User: The target is the GSKIP domain-containing protein from Lichtheimia.

Target sequence: MRKCSLDEELDAATREYDYGIVPGSCTVFVRDTANNVGRLDLTLLEDVLVVIDLTDQGYMVTSCSALSNAGLALATASKAQSHLNKPFETLESLLMAISPLFCQRFQEVLLSKLLQDPNTNKNSEEDVHQWVQPS

Starting minibinder: SEKKKLVEFVIELFKEAKSEKELQKLRRKNIELFESEDYKLPMDVYVAFRKYFRGVISLEELIKKLKKLIKKAN

Here is the predicted structure of the unmutated complex.
């Protein structure tokens, strides 16, 4: 399931998904290498704090808490609650399952990267309201 | 008790934070405190402060939660 060391995976997680969560919010909380268990928390753009365990089974939400009374925060917290202890192979897939705003940001980043690829731009003429680097 | 002292220390540490950003910095500087056997209890303190800074709970509600956590730590 996990393809790199616990420490490497946790370190990558603290930075890789800032585009789709509250920036800088992902914090490693437990690094138990003896039992091969990591724990982190992060704040979803929907203003929901989630606690995530990383084990040999993958990534699992073990706790969540809405940090505001906004309807989107409450709905997203409820969605995260319905996925408690469900293992995901990647943090990315976990975030896509619980956070609609993460999905939106992921798609925006993916589109941005595709528009920066000269081969993709060269071969693409579809009707795209796109982001092209100004210059 | 050891748990009570840990909770009191975390509360005193977090009182210096004037914003959620400062609270997060203090938590990161003291991450070993949160990786102890009592990490669940300090996390509950951290969450309570975050809710207070976001206006979800009042100062009075924050104080009540912190007093409960100290009592529970006994």
């Amino acid at each position: 399931m996990r393809k790199c060391s616990l420490d490497e995976e946790l370190d990558a997680a603290t930075r890789e998904y800032d585009y789709g969560i509250v920036p800088g919010s992902c914090t490693v909380f437990v690094r138990d290498t003896a039992n091969n268990v990591g724990r982190l928390d992060l704040t979803l753009l929907e203003d929901v704090l989630v606690v995530i365990d990383l084990t040999d089974q993958g990534y699992m939400v073990t706790s969540c808490s809405a940090l505001s009374n906004a309807g989107l925060a409450l709905a997203t917290a409820s969605k995260a609650q319905s996925h408690l202890n469900k293992p995901f192979e990647t943090l990315e897939s976990l975030l896509m399952a619980i956070s609609p705003l993460f999905c939106q940001r992921f798609q925006e980043v993916l589109l941005s990267k595709l528009l920066q690829d000269p081969n993709t731009n060269k071969n693409s003429e579809e009707d795209v309201h796109q982001w092209v680097q100004p210059s | 008790s050891e748990k009570k002292k840990l909770v009191e220390f975390v509360i005193e540490l977090f009182k210096e934070a004037k914003s959620e950003k400062e609270l997060q910095k203090l938590r990161r500087k003291n991450i070993e405190l949160f990786e102890s056997e009592d990490y669940k209890l300090p996390m509950d303190v951290y969450v309570a402060f975050r809710k207070y800074f976001r206006g979800v709970i009042s100062l009075e509600e924050l104080i009540k939660k912190l007093k409960k956590l100290i009592k529970k730590a006994n």

All structures and binding effects discussed here are computed, not measured.

What does Arg27Ser do to the binder?

Model: Computed binding goes down sharply. Arg27, on the binder's second helix, rests against target Thr27 and forms a salt bridge with target Asp41. Serine is short and uncharged, so it probably cannot replace that pairing, and the mutant has no reliable pose.

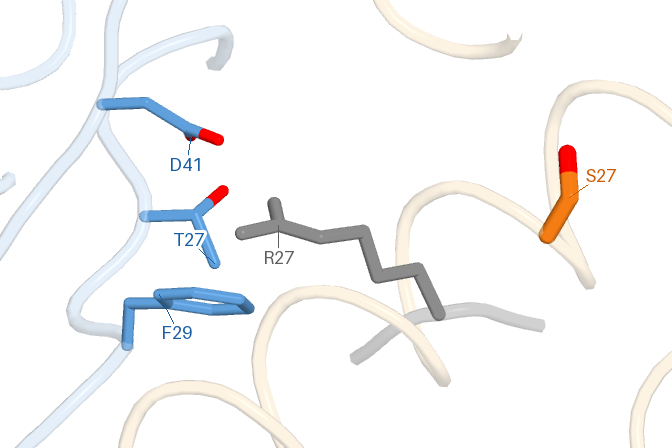
Arg27Ser overlaid on the earlier pose near target Thr27, Phe29 and Asp41, with the old side chain gray, the new one orange and target residues blue. These views use one predicted model apiece and draw its polar contacts as dashes; the text follows the consensus of the predictions, so the two can differ.

User: And Arg27Tyr?

Model: This swap is predicted to be severely damaging, again without a dependable pose. Tyrosine restores bulk but not charge, which suggests that target Asp41 needs a positive partner.

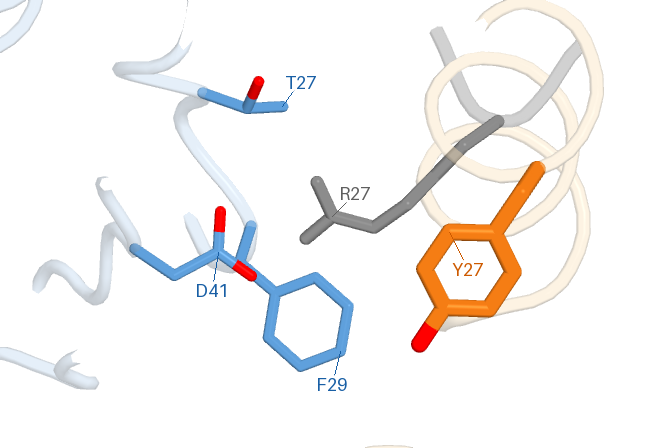
Arg27Tyr overlaid on the earlier pose, with target Thr27, Phe29 and Asp41.

User: How does Arg28Lys/Met43Ile fare?

Model: It is predicted to impair binding greatly. Binder Arg28 hydrogen-bonds to the target's Gly24 backbone and Thr27, while Met43, on the third helix, leans on target Phe29. The mutant's placement is uncertain, and either swap could be responsible.

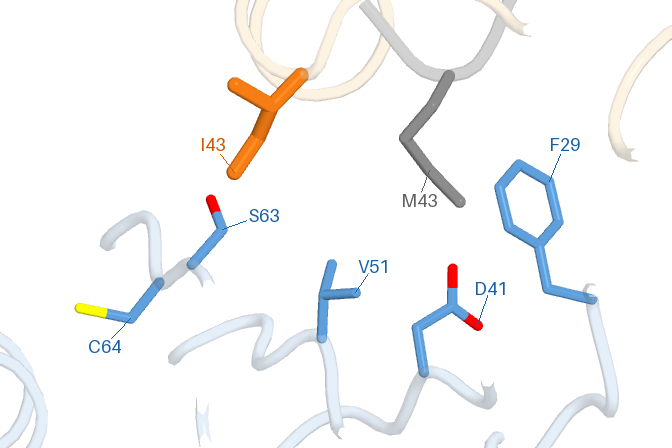
Met43Ile overlaid on the earlier pose, with target Phe29, Asp41, Val51, Ser63 and Cys64.

User: What about Arg28Lys/Glu35Ala?

Model: Computed binding goes down. Lysine offers fewer hydrogen-bonding groups than arginine, and alanine shortens a side chain that lies against target Val30. Without a trustworthy pose, neither explanation can be singled out.

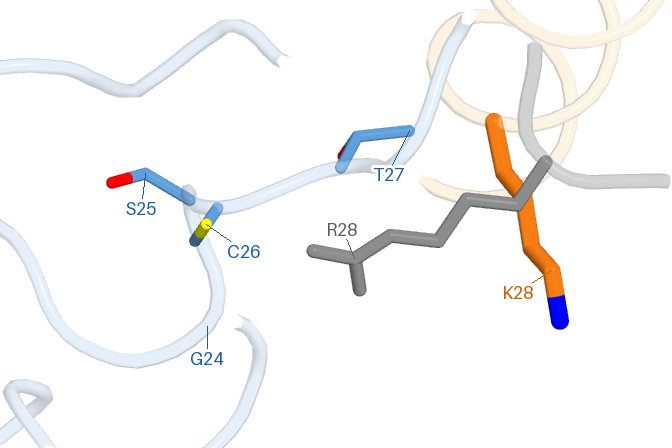
Arg28Lys overlaid on the earlier pose, with target Gly24, Ser25, Cys26 and Thr27.

User: What happens with Ile31Ala/Arg54Lys?

Model: Computed binding goes up, making this the best design so far. Ala31 still touches target Phe29. Lys54 keeps the salt bridge to target Asp47 and the contact with Leu67, and now also packs against Asp47. Binder Val47 gains target Leu67, while binder Arg28 loses its bond to Thr27. The smaller side chains may let the helices settle better, but their contributions cannot be separated.

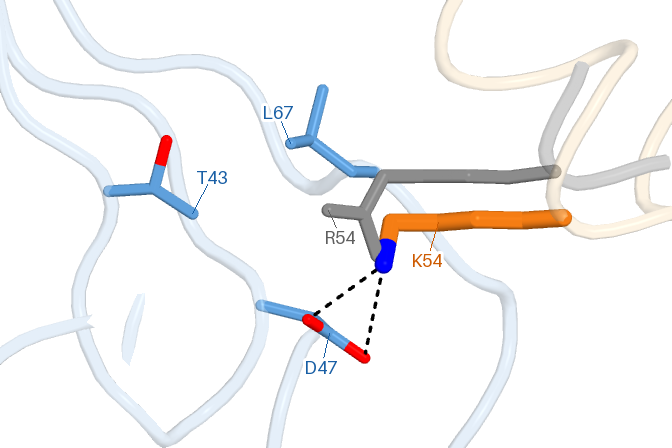
Arg54Lys with target Thr43, Asp47 and Leu67.

User: Building on that, what does Val47Ala do?

Model: It is predicted to be highly damaging. Binder Val47 fits against target Ser65 and Leu67, whereas alanine only grazes them and Leu49. Removing valine's branches probably leaves this largely nonpolar patch underfilled.

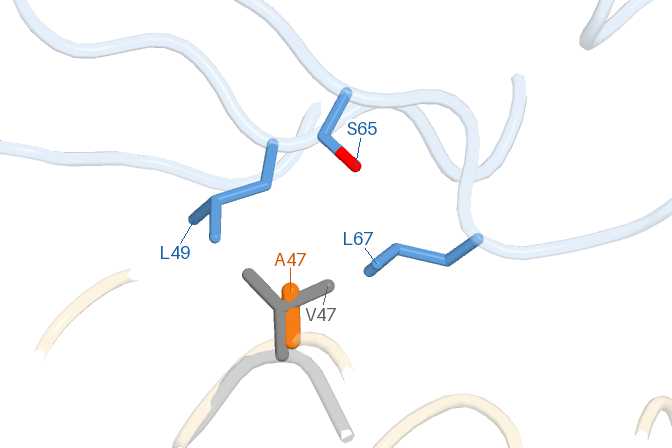
Val47Ala with target Leu49, Ser65 and Leu67.

User: And Arg27Met/Lys54Tyr?

Model: Computed binding falls steeply, and no reliable pose emerges. The swaps remove the positive partners of target Asp41 and Asp47. That fits the earlier losses at binder position 27, though the share due to Tyr54 is unknown.

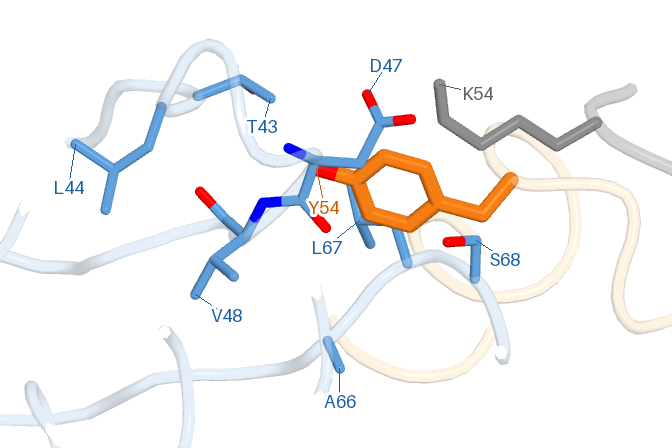
Lys54Tyr overlaid on the earlier pose, with target Thr43, Leu44, Asp47, Val48, Ala66, Leu67 and Ser68.

User: What comes of Arg28Ala/Phe34Ala?

Model: The pair is predicted to impair binding severely, leaving the pose uncertain. Binder Arg28 only brushes target Gly24 and Thr27 in the best design so far, but Phe34 packs against target Phe29. Losing that aromatic contact is a plausible cause, though it is not isolated.

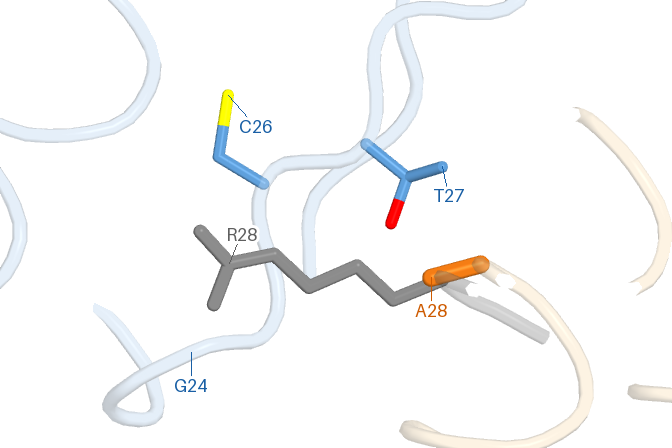
Arg28Ala overlaid on the earlier pose, with target Gly24, Cys26 and Thr27.

User: What about Glu35Met alone?

Model: Computed binding drops a long way, with no dependable pose. Binder Glu35 hardly touches target Phe29 and Val30, so its contacts do not explain the loss.

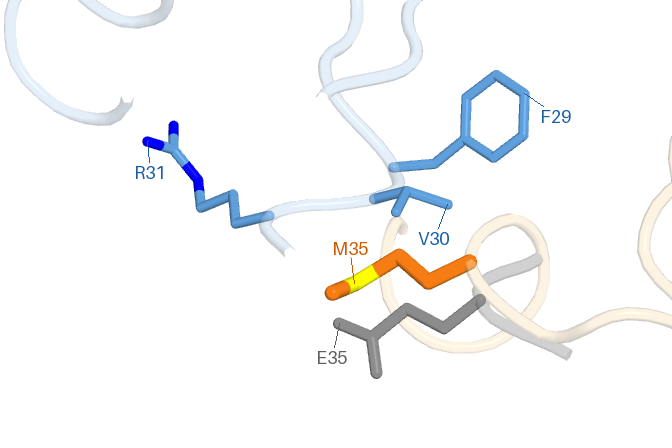
Glu35Met overlaid on the earlier pose, with target Phe29, Val30 and Arg31.

User: How does Pro42Met fare?

Model: It is predicted to be advantageous and becomes the best design so far. Neither residue makes steady contact with the target, but neighboring binder Met43 gains target Val51. Replacing proline may alter the backbone early in the third helix, an indirect effect.

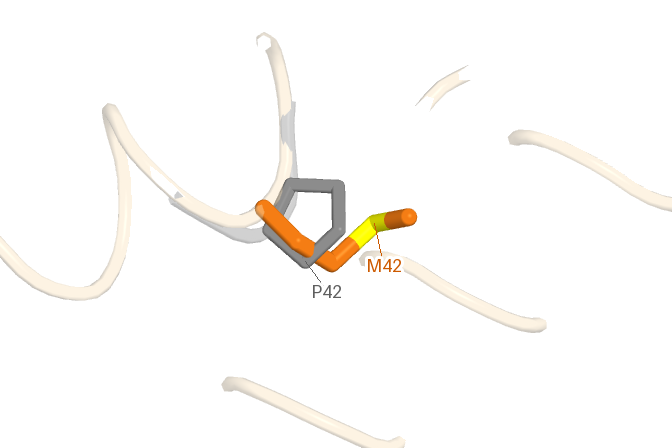
Pro42Met, with no target residue close enough to draw.

User: And Phe34Arg/Glu35Gln?

Model: A large fall in computed binding follows, and the placement is unreliable. The binder trades its aromatic contact with target Phe29 for a charged side chain, probably a poor match for that ring. Losing Glu35's negative charge may also matter.

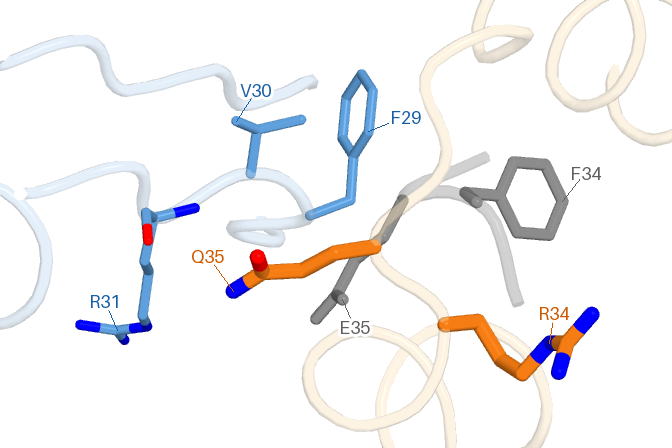
Phe34Arg/Glu35Gln with target Phe29, Val30 and Arg31.

User: What does Ala31Ile/Tyr46Lys do?

Model: It is predicted to be tolerated, with no clear gain, so it is not kept. Ile31 touches target Phe29 as alanine does. Binder position 46 exchanges packing on target Leu49 for a salt bridge with Asp41. Binder Met43 shifts from target Phe29 to Leu49, and binder Gln24 and Arg28 gain hydrogen bonds to target Thr27. Gains and losses may cancel.

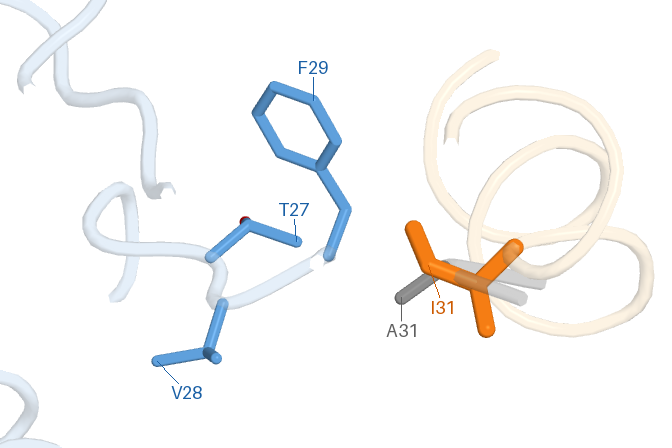
Ala31Ile with target Thr27, Val28 and Phe29.

User: What about Glu35Arg/Lys54Gln?

Model: Computed binding goes down sharply. Arg35 stays as peripheral as the glutamate, but neutral Gln54 loses the salt bridge to target Asp47 and only skims Leu67. That is the visible loss, although the charge reversal at binder position 35 could contribute.

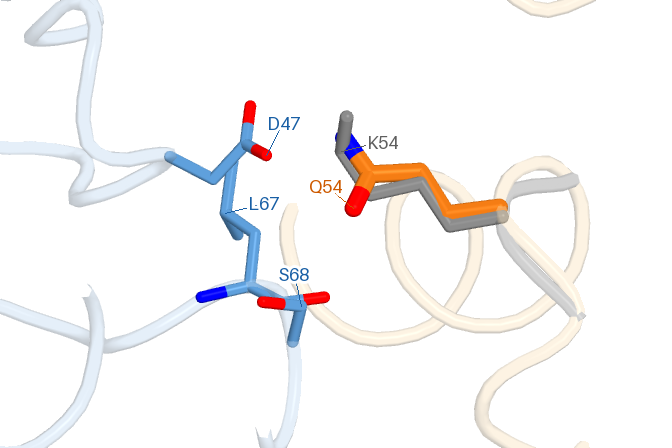
Lys54Gln with target Asp47, Leu67 and Ser68.

User: What happens with Gln24Met/Arg28Gln?

Model: This mutant is predicted to improve binding and is now the best design so far. Met24 settles against target Ser25, which glutamine only grazed. Gln28 keeps the hydrogen bond to the target's Gly24 backbone, and also bonds to and packs against Thr27. Binder Met43 loses target Phe29 and Val51. A closer fit along the target's loop and adjoining strand may explain the gain, with the credit belonging to the pair.

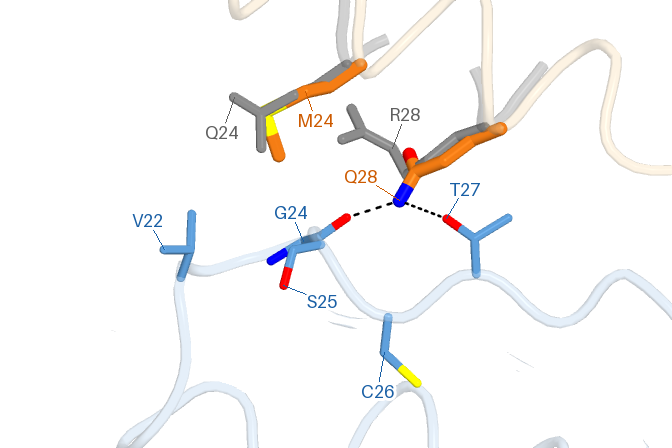
Gln24Met/Arg28Gln with target Val22, Gly24, Ser25, Cys26 and Thr27.

User: And Val7Leu/Lys51Gln?

Model: Computed binding stays about level, and the swaps are not kept. Binder position 7, on the first helix, has no steady target contact either way. Gln51 still lies against target Leu67 and adds a hydrogen bond to the Ala66 backbone, so charge seems dispensable there.

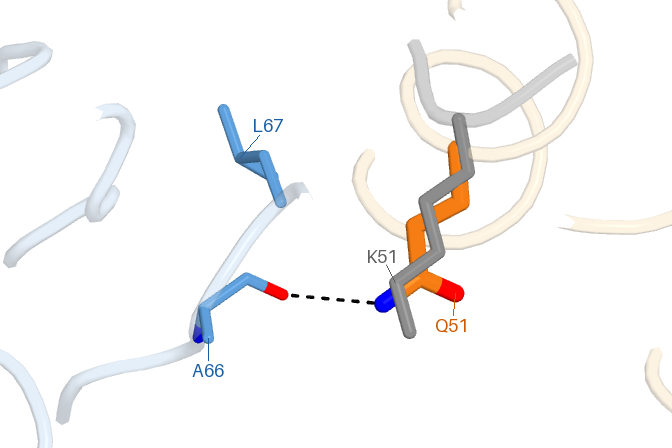
Lys51Gln with target Ala66 and Leu67.

User: How does Arg50Tyr fare?

Model: It is predicted to be very damaging. Tyrosine keeps the contact with target Leu67 but loses arginine's hydrogen bond to Thr43. Binder Val47 also loses target Ser65, and Lys54 loses Leu67, suggesting that the rigid ring disturbs the third helix's fit.

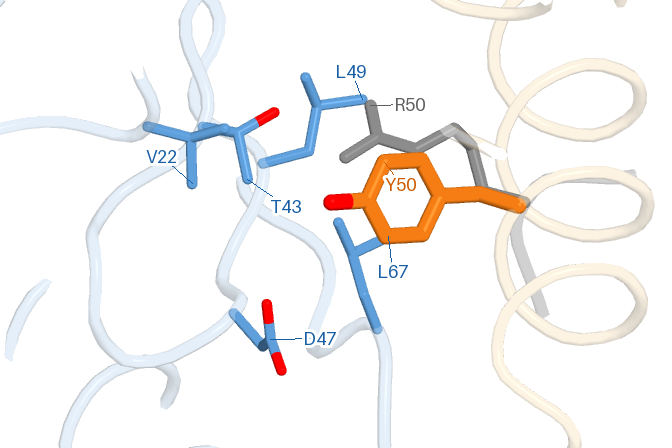
Arg50Tyr with target Val22, Thr43, Asp47, Leu49 and Leu67.

User: What about Gln28Lys/Glu35Ala?

Model: The pair is predicted to be tolerated, but is not carried forward. Lys28 bonds to the backbone of target Gly24 and Cys26, and packs against Thr27 without bonding to it. Ala35 remains marginal. These same residues lower computed binding in the starting design, so their effect appears to depend on the rest of the binder.

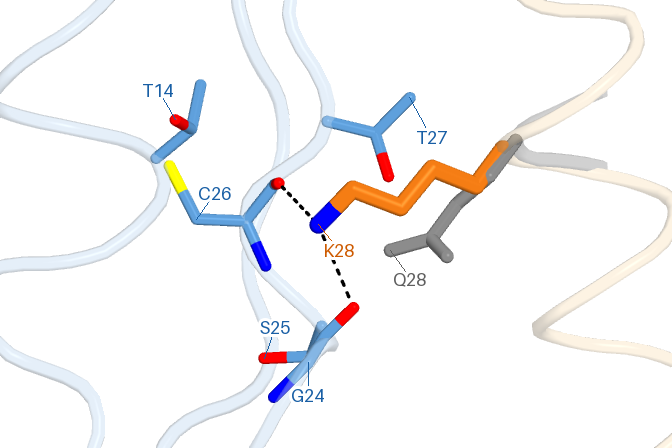
Gln28Lys with target Thr14, Gly24, Ser25, Cys26 and Thr27.

User: And Arg27Ser/Lys51Gln?

Model: Computed binding goes down heavily. Ser27 loses the salt bridge to target Asp41 and merely brushes Phe29, while Gln51 again bonds to the target's Ala66 backbone. Since Gln51 is tolerated alongside Val7Leu and Ser27 is damaging alone, the serine is the likely cause.

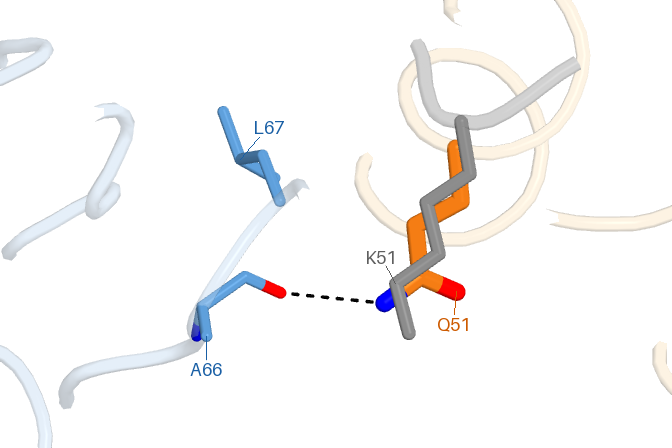
Lys51Gln with target Ala66 and Leu67.

User: What does Gln28Lys/Tyr46Lys do?

Model: It is predicted to impair binding greatly. Lys28 again trades the hydrogen bond to target Thr27 for one to the Cys26 backbone, and Lys46 leaves target Leu49 for a salt bridge with Asp41. Each lysine appears in a tolerated mutant, and the contacts do not explain why this combination fares so differently.

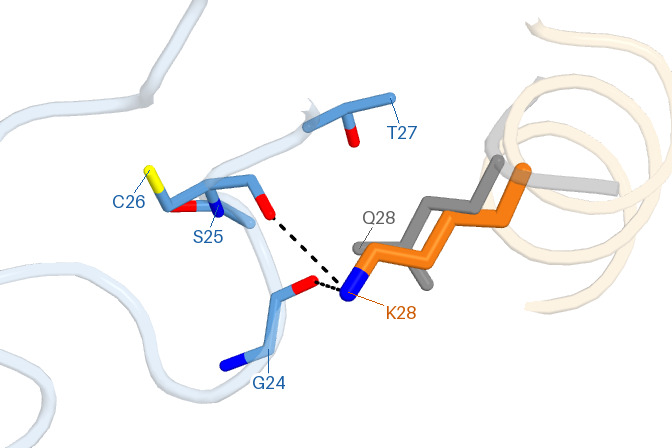
Gln28Lys with target Gly24, Ser25, Cys26 and Thr27.

User: Which design comes out best overall?

Model: The one carrying Gln24Met/Arg28Gln/Ile31Ala/Pro42Met/Arg54Lys. Its predicted binding is far better than the starting design's, and its interface is modelled with confidence.

Final sequence: SEKKKLVEFVIELFKEAKSEKELMKLRQKNAELFESEDYKLMMDVYVAFRKYFKGVISLEELIKKLKKLIKKAN

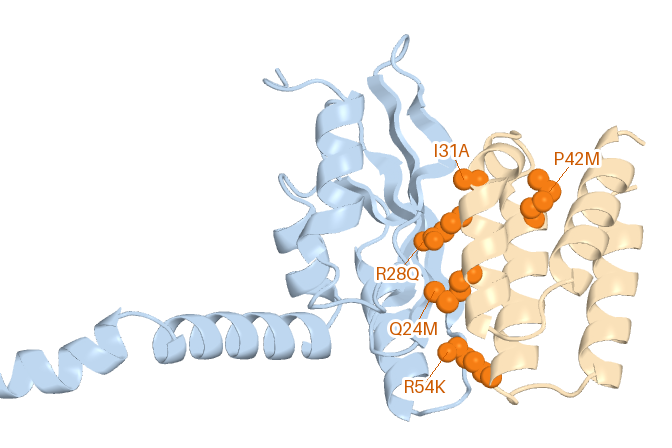
The final complex, with the target pale blue, the binder pale orange and the side chains that differ from the start as orange spheres.

User: What does this target want from a binder?

Model: The predictions favor positive partners for its aspartates: binder Arg27 for target Asp41, and Lys54 for Asp47. Around target Leu67, they favor binder Val47 for nonpolar filling and Arg50, which also hydrogen-bonds to target Thr43. Binder position 51 accepts lysine or glutamine.

Target Phe29 is covered by the binder's aromatic Phe34 and Tyr39, with alanine sufficient at position 31, while binder Met43 and Tyr46 lie against target Leu49. Near target Gly24, Ser25 and Thr27, the favored pair is Met24 for packing and Gln28 for hydrogen bonds. Away from the contacts, methionine is preferred to proline at binder position 42.

The predictions argue against removing the positive charge at binder position 27, shrinking Val47, putting tyrosine at 50 or methionine at 35, and combining lysines at 28 and 46. Replacing Phe34 or neutralizing Lys54 also looks unfavorable, though that evidence comes only from paired swaps.